Mutating an antibody Fv against an archaeal Alba-like protein

The target was a DNA/RNA-binding protein with an Alba-like domain, from a Thermoprotei archaeon. The sequence used may represent a single domain.

Target: MNAEERCVVYVGGKALARYVLALLYKFNVEGCGGVDVVARGAYVYRAVSAVVAFLQLMGRGYAAVDVRIGTVALRSSSDERRVSKISIRVERMDVVP

Starting Fv: VH: QVQLVQSGAEVKKPGSSVKVSCKASGGSSISLITSWVRQAPGQGLEWMGWIIPFLGDTNYAQKFQGRVIITADESSNTAYMELNSLKSEDTAVYYCAKSGLIGYDDETGEFSFVLLIWGQGTMVTVSS VL: DIVLTQTPLSLPVSLGDQASISCRSSQSLVHSNGDNFLHWYLQKPGQSPKLLIYKASERASGVPDRFSGSGSGTDFTLKISRVEAEDLGVYFCSQLFDLDIITFGAGTKLELK

Folding the sequences together gives this model.
Amino acid sequence: MNAEERCVVYVGGKALARYVLALLYKFNVEGCGGVDVVARGAYVYRAVSAVVAFLQLMGRGYAAVDVRIGTVALRSSSDERRVSKISIRVERMDVVP
Amino acid sequence: QVQLVQSGAEVKKPGSSVKVSCKASGGSSISLITSWVRQAPGQGLEWMGWIIPFLGDTNYAQKFQGRVIITADESSNTAYMELNSLKSEDTAVYYCAKSGLIGYDDETGEFSFVLLIWGQGTMVTVSS
Amino acid sequence: DIVLTQTPLSLPVSLGDQASISCRSSQSLVHSNGDNFLHWYLQKPGQSPKLLIYKASERASGVPDRFSGSGSGTDFTLKISRVEAEDLGVYFCSQLFDLDIITFGAGTKLELK
Repeated sequence: MNAEERCVVYVGGKALARYVLALLYKFNVEGCGGVDVVARGAYVYRAVSAVVAFLQLMGRGYAAVDVRIGTVALRSSSDERRVSKISIRVERMDVVP
Repeated sequence: QVQLVQSGAEVKKPGSSVKVSCKASGGSSISLITSWVRQAPGQGLEWMGWIIPFLGDTNYAQKFQGRVIITADESSNTAYMELNSLKSEDTAVYYCAKSGLIGYDDETGEFSFVLLIWGQGTMVTVSS
Repeated sequence: DIVLTQTPLSLPVSLGDQASISCRSSQSLVHSNGDNFLHWYLQKPGQSPKLLIYKASERASGVPDRFSGSGSGTDFTLKISRVEAEDLGVYFCSQLFDLDIITFGAGTKLELK
């Protein structure tokens, strides 16, 4: 698995803190230069919240550089439904005065 | 490197409260998870709780639930541990420690931490 | 709650001896990815604890290779191949899983005979 494939945080139903910590882990331990924060359906709000919280924590050293939105089909054993999807690209920035 | 400096020794009476500070200096680890661990004289280590300073989330050991309050002040890079209703068995050295992230499972969302950086300890003596 | 049982509680040695310390967990510490979340700390006399071994077998930065950790599941061992004076102190095993509680063993005091 290449570095870009592991530089993703999938946001689900866990507490917000966990996704902020996952971003810290991806940048600081896995050495990612950028991380895609991905969520679907009801979790779109939490993905945005996690990125905002991370950016507030880290300051000007990071930025959300791309946001993609769309729909995706979710399949379960008994049905299929379409939900929103978001992918937010967060990157480490070179902070220059 | 992050360094943790704790407030000085305290002597307290039973029934009172103590608030120990832990100031972090250095680098990007200021917002790491902070744990509080105590050690009674001649005894082992006992975890009290942790805080994620930026988010304010806490988790307390069941033994201390209702008596301990862990807080943080991001503007001063300082965490605090307050222990209420002090008893003689609360006499101990109280340590703060910053966690280091050592693992994360993408599928389960589970983390691995160690207590990486420790403060010098604060002796709290509870006597009548 | 997870209980960590260390044996022995006191380990008298001569310098140059091999030392072996055991930690047993009341529950398996194997994470779903196969890692064991059992860690070792050394507290030298008059000092704060310091991380020595993490994930059962990984040495922390600056820890000499005479220290080795082994074990899986519920049974873990810390070995020192040749004890030096700076190795004296109390060794604690610890578990920390996810954002849950932290547990310590009672400690093993490594001391001169």

The site centred on a target helix with a hydrophobic face of Ala17, Leu21, Ala22 and Tyr25, flanked by the positive charges of Arg18 and Lys26. Binder residues carry the prefix H: (heavy chain) or L: (light chain), and target residues carry none. Numbering is sequential along each chain and follows no antibody scheme. All structures and outcomes were computed, and none was confirmed by experiment.

In the starting model, H:Leu101, H:Tyr104 and H:Phe111 of CDR-H3 lay along this helix, and H:Asp106 formed a salt bridge with Lys26. In CDR-H2, H:Leu55 rested on Ala17, while H:Phe54 met Ala53, Gln56 and Leu57. In CDR-L3, L:Asp98 paired with Arg18, and L:Leu99 lay against Arg18 and Leu21.

Variant 1. Mutating H:aspartate 106 to asparagine and H:glycine 109 to proline diminished predicted binding. The neutral H:Asn106 escaped the like charge of Glu30, hydrogen-bonded to the Val8 backbone and touched Tyr10, but gave up the salt bridge with Lys26. H:Pro109 kept the backbone hydrogen bond to Arg18 and leaned on Lys14, while H:Thr108 lost its backbone bond to that lysine. The lost charge pair or a stiffer loop may have outweighed the gains.

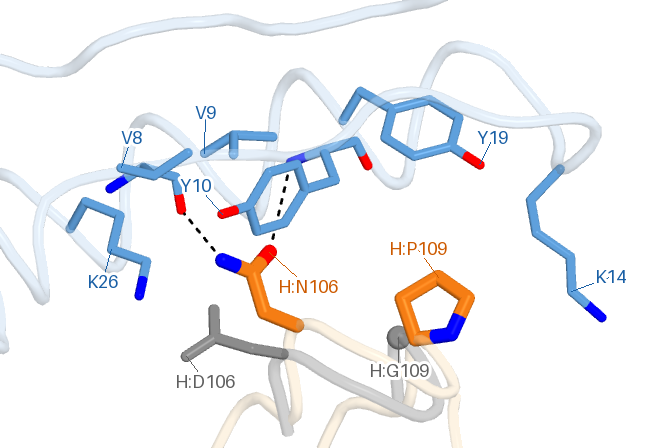
H:aspartate 106 to asparagine and H:glycine 109 to proline near Val8, Tyr10, Lys14 and Lys26, with old side chains gray, new ones orange and target residues blue. In every panel, a dashed line is a polar contact in that particular model; the text goes by what most predictions agree on, which may be fewer bonds.

Variant 2. Between the starting design and the variant with H:threonine 108 to serine and L:leucine 99 to isoleucine, the better predicted binder was the starting design. H:Ser108 preserved the backbone hydrogen bond to Lys14. L:Ile99 still met Arg18 but no longer reached Leu21, and H:Leu101 came away from Tyr25. Thinner coverage of the hydrophobic face was a plausible cause.

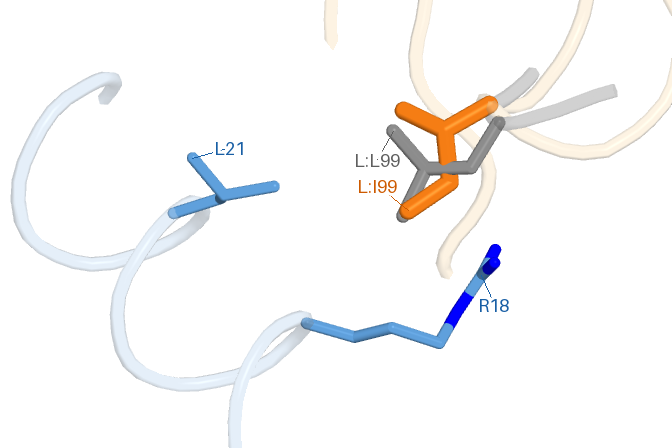
L:leucine 99 to isoleucine, with target Arg18 and Leu21.

Variant 3. The variant with H:tyrosine 104 to methionine and H:phenylalanine 111 to serine looked, in the prediction, like a far worse binder than the starting design. H:Tyr104 had covered Ala22, Tyr25 and Lys26, and H:Phe111 had covered Arg18, Leu21 and Ala22. Without both rings the Fv could not be placed reliably, suggesting that at least one anchored CDR-H3.

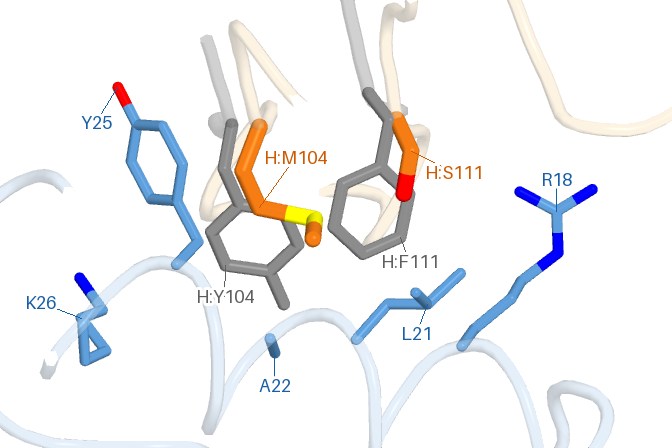
H:tyrosine 104 to methionine and H:phenylalanine 111 to serine, with target Arg18, Leu21, Ala22, Tyr25 and Lys26.

Variant 4. With H:aspartate 106 to tyrosine and H:phenylalanine 111 to valine, modelled binding worsened. H:Tyr106 traded the Lys26 salt bridge for a contact with Met1, and the shorter H:Val111 kept Leu21 and Ala22 but lost Arg18. Either loss could have contributed.

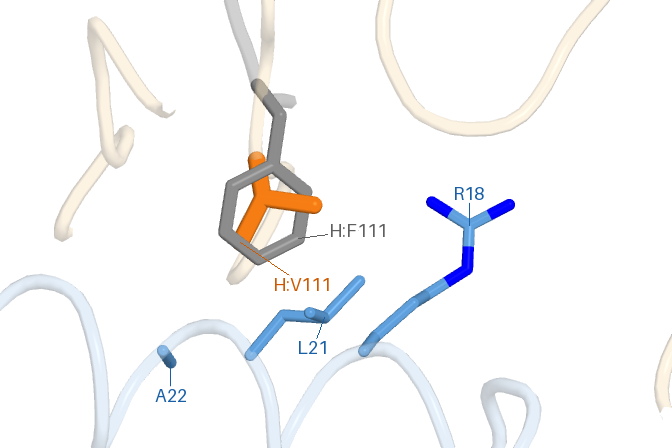
H:phenylalanine 111 to valine, with target Arg18, Leu21 and Ala22.

Variant 5. Mutating H:glycine 103 to alanine and H:phenylalanine 111 to valine left predicted binding about the same, and the starting design was retained. Either residue at H:103 only grazed Tyr25, while H:Val111 kept Leu21 but lost Arg18 and Ala22. The contacts did not explain why this smaller footprint was tolerated.

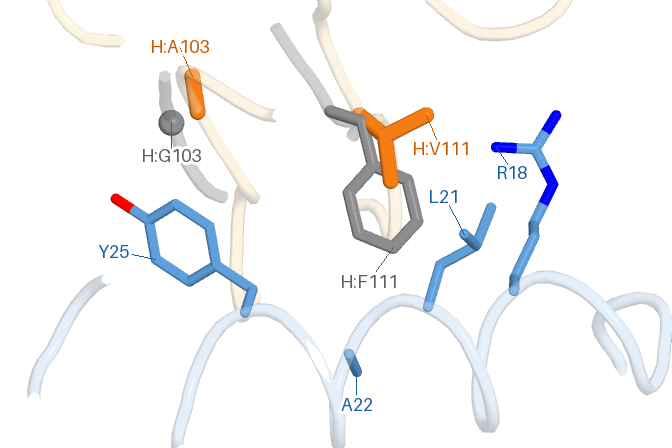
H:phenylalanine 111 to valine and H:glycine 103 to alanine, with target Arg18, Leu21, Ala22 and Tyr25.

Variant 6. Between the starting design and the variant with H:leucine 32 to phenylalanine and H:leucine 55 to tyrosine, the better predicted binder was the variant. In CDR-H1, H:Leu32 had made no lasting contact, whereas H:Phe32 reached Leu24 and Leu57. H:Tyr55 kept Ala17 and added Leu16. The larger rings probably buried more hydrophobic surface toward both ends of the helix, although their shares could not be separated. This became the best design so far, and both mutations were carried forward.

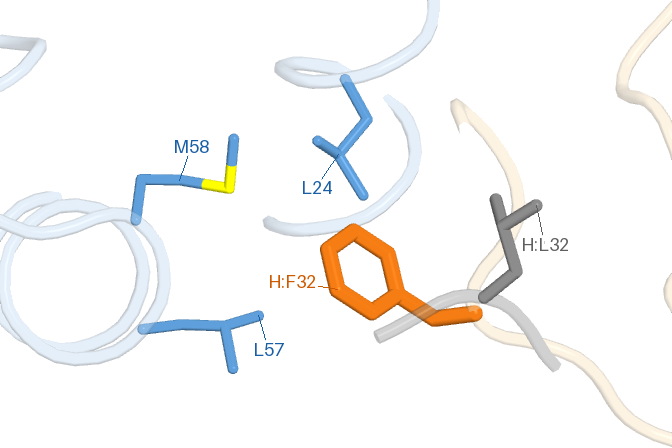
H:leucine 32 to phenylalanine, with target Leu24, Leu57 and Met58.

Variant 7. The variant with H:tyrosine 55 to valine and H:aspartate 57 to glutamate was modelled as a worse binder than the best design so far. H:Val55 held Ala17 but lost Leu16, and H:Phe32 slipped off Leu57. H:Glu57, like the aspartate, merely brushed Ala17. Reduced hydrophobic contact seemed the likeliest explanation.

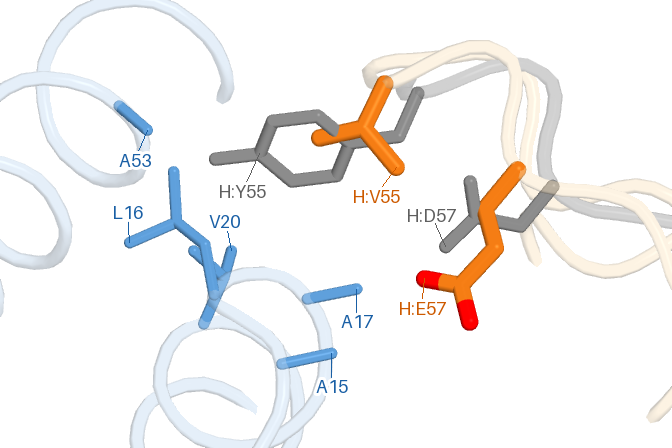
H:tyrosine 55 to valine and H:aspartate 57 to glutamate, with target Leu16, Ala17, Val20 and Ala53.

Variant 8. With H:phenylalanine 32 to serine and H:phenylalanine 111 to valine, predicted binding worsened. The small, polar H:Ser32 lost Leu57 and scarcely reached Leu24, and H:Val111 retained only Leu21. H:Ile33 settled against Leu21 and H:Leu101 against Leu24, but these contacts apparently did not make up for the missing rings.

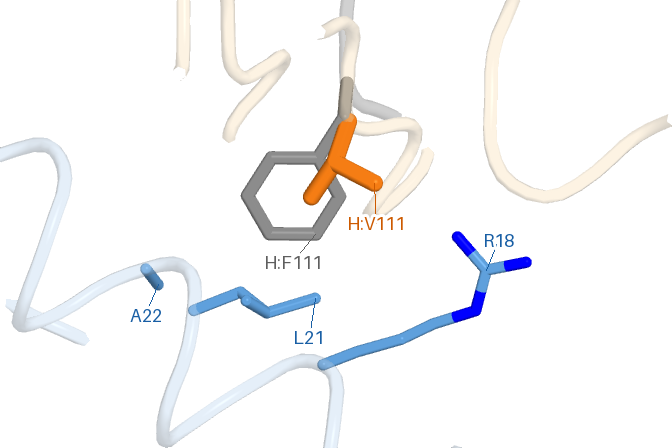
H:phenylalanine 111 to valine, with target Arg18, Leu21 and Ala22.

Variant 9. Mutating H:phenylalanine 32 to isoleucine and H:isoleucine 52 to valine diminished computed binding. H:Ile32 kept Leu24 but exchanged Leu57 for Leu21, and the faint contact at H:52 moved from Leu21 to Ala17. H:Asp106 also came close to Glu30 again, as in the starting model. Shorter reach at H:32 and repulsion between the acids may both have mattered.

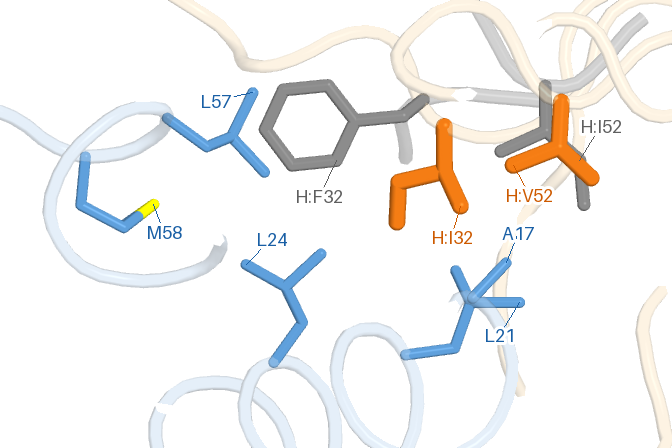
H:phenylalanine 32 to isoleucine and H:isoleucine 52 to valine, with target Ala17, Leu21, Leu24 and Leu57.

Variant 10. Between the best design so far and the variant with H:phenylalanine 32 to tyrosine and H:phenylalanine 111 to tryptophan, the better predicted binder was the former, by a wide margin. The phenylalanines had fitted against Leu24 and Leu57 and against Arg18, Leu21 and Ala22, respectively. The variant gave no trustworthy arrangement of the complex, so a hydroxyl among leucines or an oversized indole remained only possible causes.

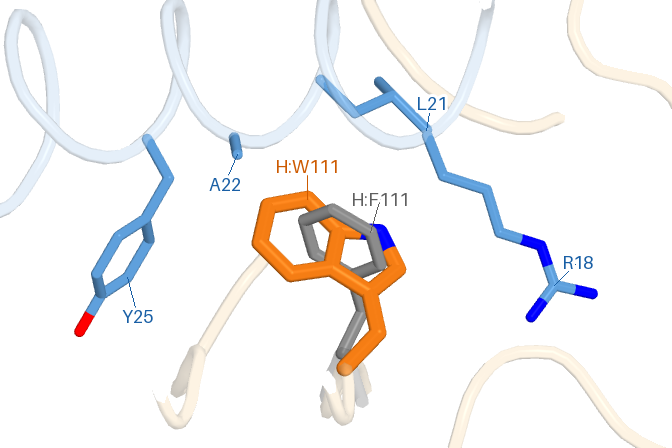
H:phenylalanine 111 to tryptophan, with target Arg18, Leu21, Ala22 and Tyr25.

Variant 11. The variant with H:tyrosine 55 to phenylalanine and H:glycine 103 to arginine looked, as modelled, like a worse binder than the best design so far. H:Phe55 stayed on Ala17 but shifted from Leu16 to Val20. H:Arg103 only skimmed Tyr25, as glycine had. The shifted ring could have been responsible, as could an unpaired positive charge facing an already basic helix.

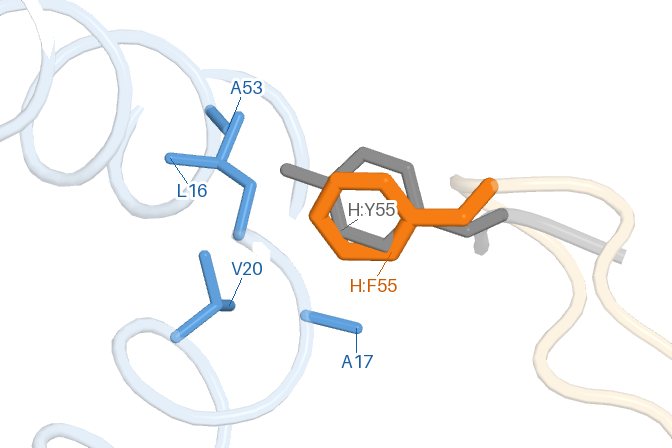
H:tyrosine 55 to phenylalanine, with target Leu16, Ala17, Val20 and Ala53.

Variant 12. With H:tyrosine 55 to phenylalanine and L:leucine 99 to tryptophan, predicted binding worsened. H:Phe55 kept Leu16 and Ala17 and added Val20 and Ala53. L:Leu99 touched only Arg18 in the best design so far, and L:Trp99 added Leu21. H:Ile33 and H:Leu101 also gained Leu21, and H:Phe54 gained Gln56. These more extensive contacts did not account for the outcome.

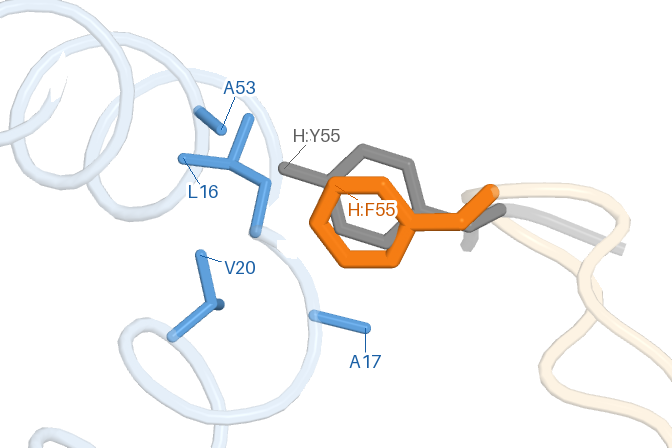
H:tyrosine 55 to phenylalanine, beside target Leu16, Ala17, Val20 and Ala53.

Variant 13. Mutating H:tyrosine 55 to leucine and H:glycine 103 to alanine diminished predicted binding. The restored H:Leu55 touched Leu16 and Ala17 as tyrosine had, and H:Ala103 remained at the fringe of Tyr25, so the contacts offered no explanation. The same alanine had been tolerated in variant 5, which pointed tentatively to the loss of tyrosine.

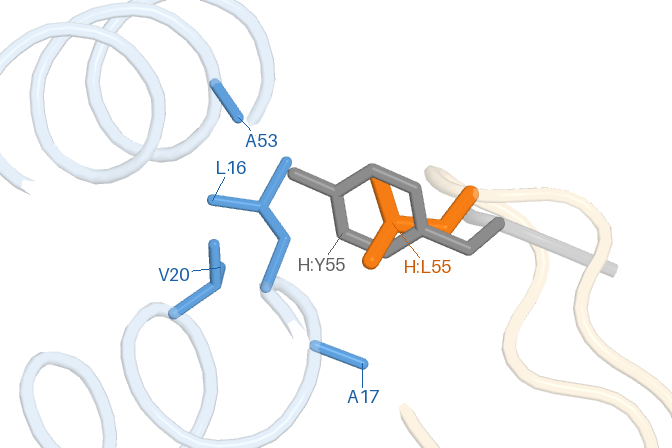
H:tyrosine 55 to leucine, with target Leu16, Ala17, Val20 and Ala53.

Variant 14. Between the best design so far and the variant with H:tyrosine 104 to aspartate and L:leucine 99 to methionine, the former was by far the better predicted binder. H:Tyr104 had lain across Ala22, Tyr25 and Lys26, and L:Leu99 against Arg18, but the variant found no dependable position on the target. A short carboxylate is costly to bury on a largely nonpolar surface, which made H:Asp104 the likelier cause and agreed with variant 3.

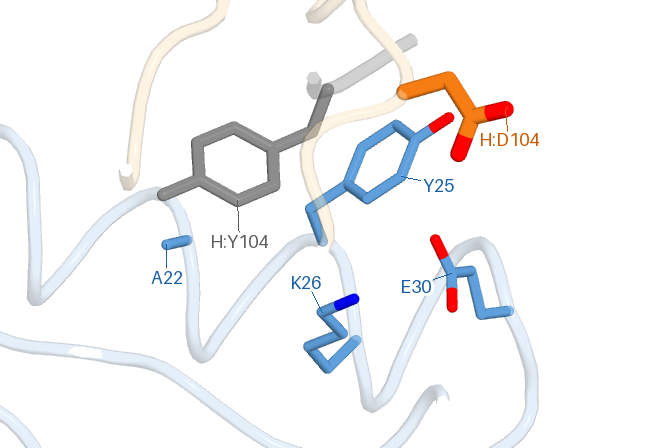
H:tyrosine 104 to aspartate, with target Ala22, Tyr25, Lys26 and Glu30.

Variant 15. The variant with H:tyrosine 55 to phenylalanine and H:phenylalanine 111 to valine was predicted to be a worse binder than the best design so far. H:Phe55 again added Val20 and Ala53, with H:Phe54 gaining Gln56 and H:Leu101 gaining Leu21, while H:Val111 lost Arg18 and Ala22. Phenylalanine at H:55 had now fallen short beside three different mutations, hinting that the tyrosine hydroxyl mattered, although no hydrogen bond from it to the target was seen.

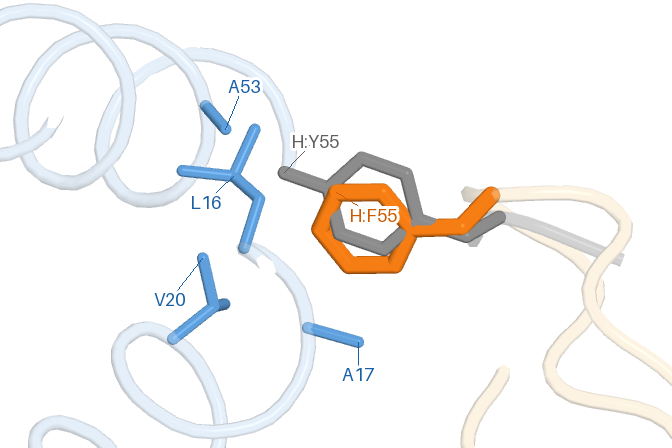
H:tyrosine 55 to phenylalanine, near target Leu16, Ala17, Val20 and Ala53.

Variant 16. With H:isoleucine 30 to asparagine and H:phenylalanine 111 to aspartate, computed binding worsened sharply, and the model was too uncertain to show new contacts. H:Ile30 had only glanced off Asn28 and Val29, whereas H:Phe111 had sat centrally on Arg18, Leu21 and Ala22. Placing a charge against Leu21 and Ala22 probably cost more than any attraction to Arg18 could repay.

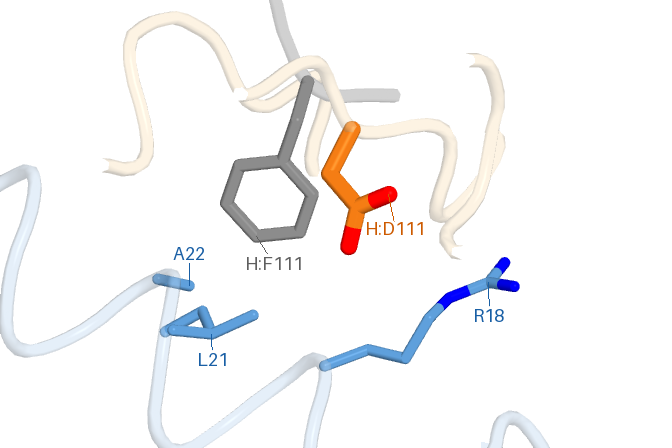
H:phenylalanine 111 to aspartate, with target Arg18, Leu21 and Ala22.

Variant 17. Mutating H:aspartate 57 to glutamate and H:aspartate 106 to glutamate enhanced predicted binding, and both mutations were kept. Where H:Asp57 had hardly reached Ala17, H:Glu57 formed a salt bridge with Arg18. H:Glu106 kept the Lys26 bridge, added another to Arg6 and lay against Val8, Tyr10 and Lys26, though it sat near the like charge of Glu30. Elsewhere, H:Ile33 met Leu21, H:Gly103 made a backbone hydrogen bond to Tyr25 and L:Asp98 paired with Lys14, while the backbone bonds from H:Thr108 to Lys14 and H:Gly109 to Arg18 were lost. An extra methylene plausibly let each acid reach a more distant partner. Neither could be credited alone, and H:Glu57 had made no such bridge in variant 7.

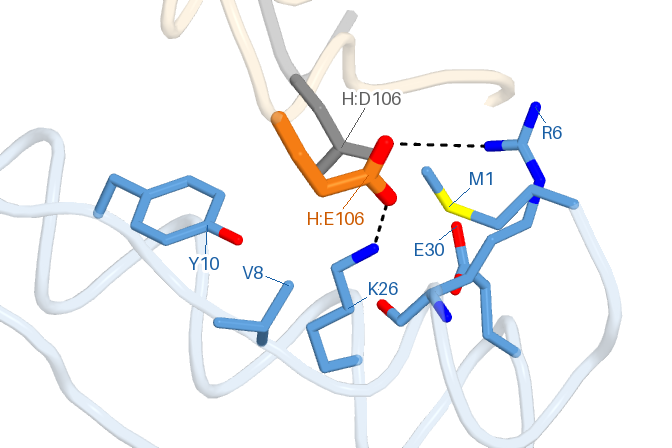
H:aspartate 106 to glutamate, with target Arg6, Val8, Tyr10, Lys26 and Glu30.

Variant 17 was the best design overall. It differed from the start by H:leucine 32 to phenylalanine, H:leucine 55 to tyrosine, H:aspartate 57 to glutamate and H:aspartate 106 to glutamate. It was predicted to bind far better than the starting Fv, with moderate confidence in the modelled interface.

Final Fv: VH: QVQLVQSGAEVKKPGSSVKVSCKASGGSSISFITSWVRQAPGQGLEWMGWIIPFYGETNYAQKFQGRVIITADESSNTAYMELNSLKSEDTAVYYCAKSGLIGYDEETGEFSFVLLIWGQGTMVTVSS VL: DIVLTQTPLSLPVSLGDQASISCRSSQSLVHSNGDNFLHWYLQKPGQSPKLLIYKASERASGVPDRFSGSGSGTDFTLKISRVEAEDLGVYFCSQLFDLDIITFGAGTKLELK

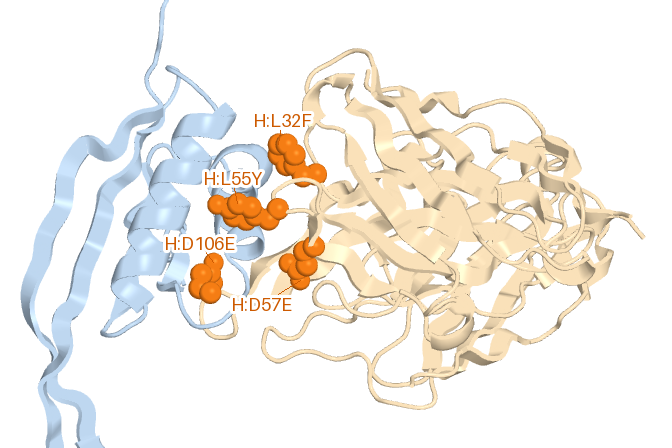
The whole final complex, with the target pale blue, the binder pale orange and the side chains that differ from the start as orange spheres.

The predictions favored a binder that covered the hydrophobic face of the target helix with aromatic rings: H:Tyr104 on Ala22, Tyr25 and Lys26, H:Phe111 on Arg18, Leu21 and Ala22, H:Phe32 on Leu24, and H:Tyr55 on Leu16 and Ala17. H:Ile33, H:Ile52, H:Phe54, H:Leu101 and L:Leu99 filled in around them. At the rim, they favored acids able to reach the target's basic residues, with H:Glu57 meeting Arg18, H:Glu106 meeting Arg6 and Lys26, and L:Asp98 meeting Lys14 and Arg18.

The predictions disfavored variants that removed the negative charge at H:106, replaced the tyrosine at H:55 or the leucine at L:99, or shrank H:Phe32. The largest predicted losses came in variants that replaced H:Tyr104 or put serine, aspartate or tryptophan at H:111, where the hydrophobic valine was tolerated in one pairing. Larger rings and additional contacts were not enough in themselves. Because every variant carried two mutations, each preference at a single position remained an inference.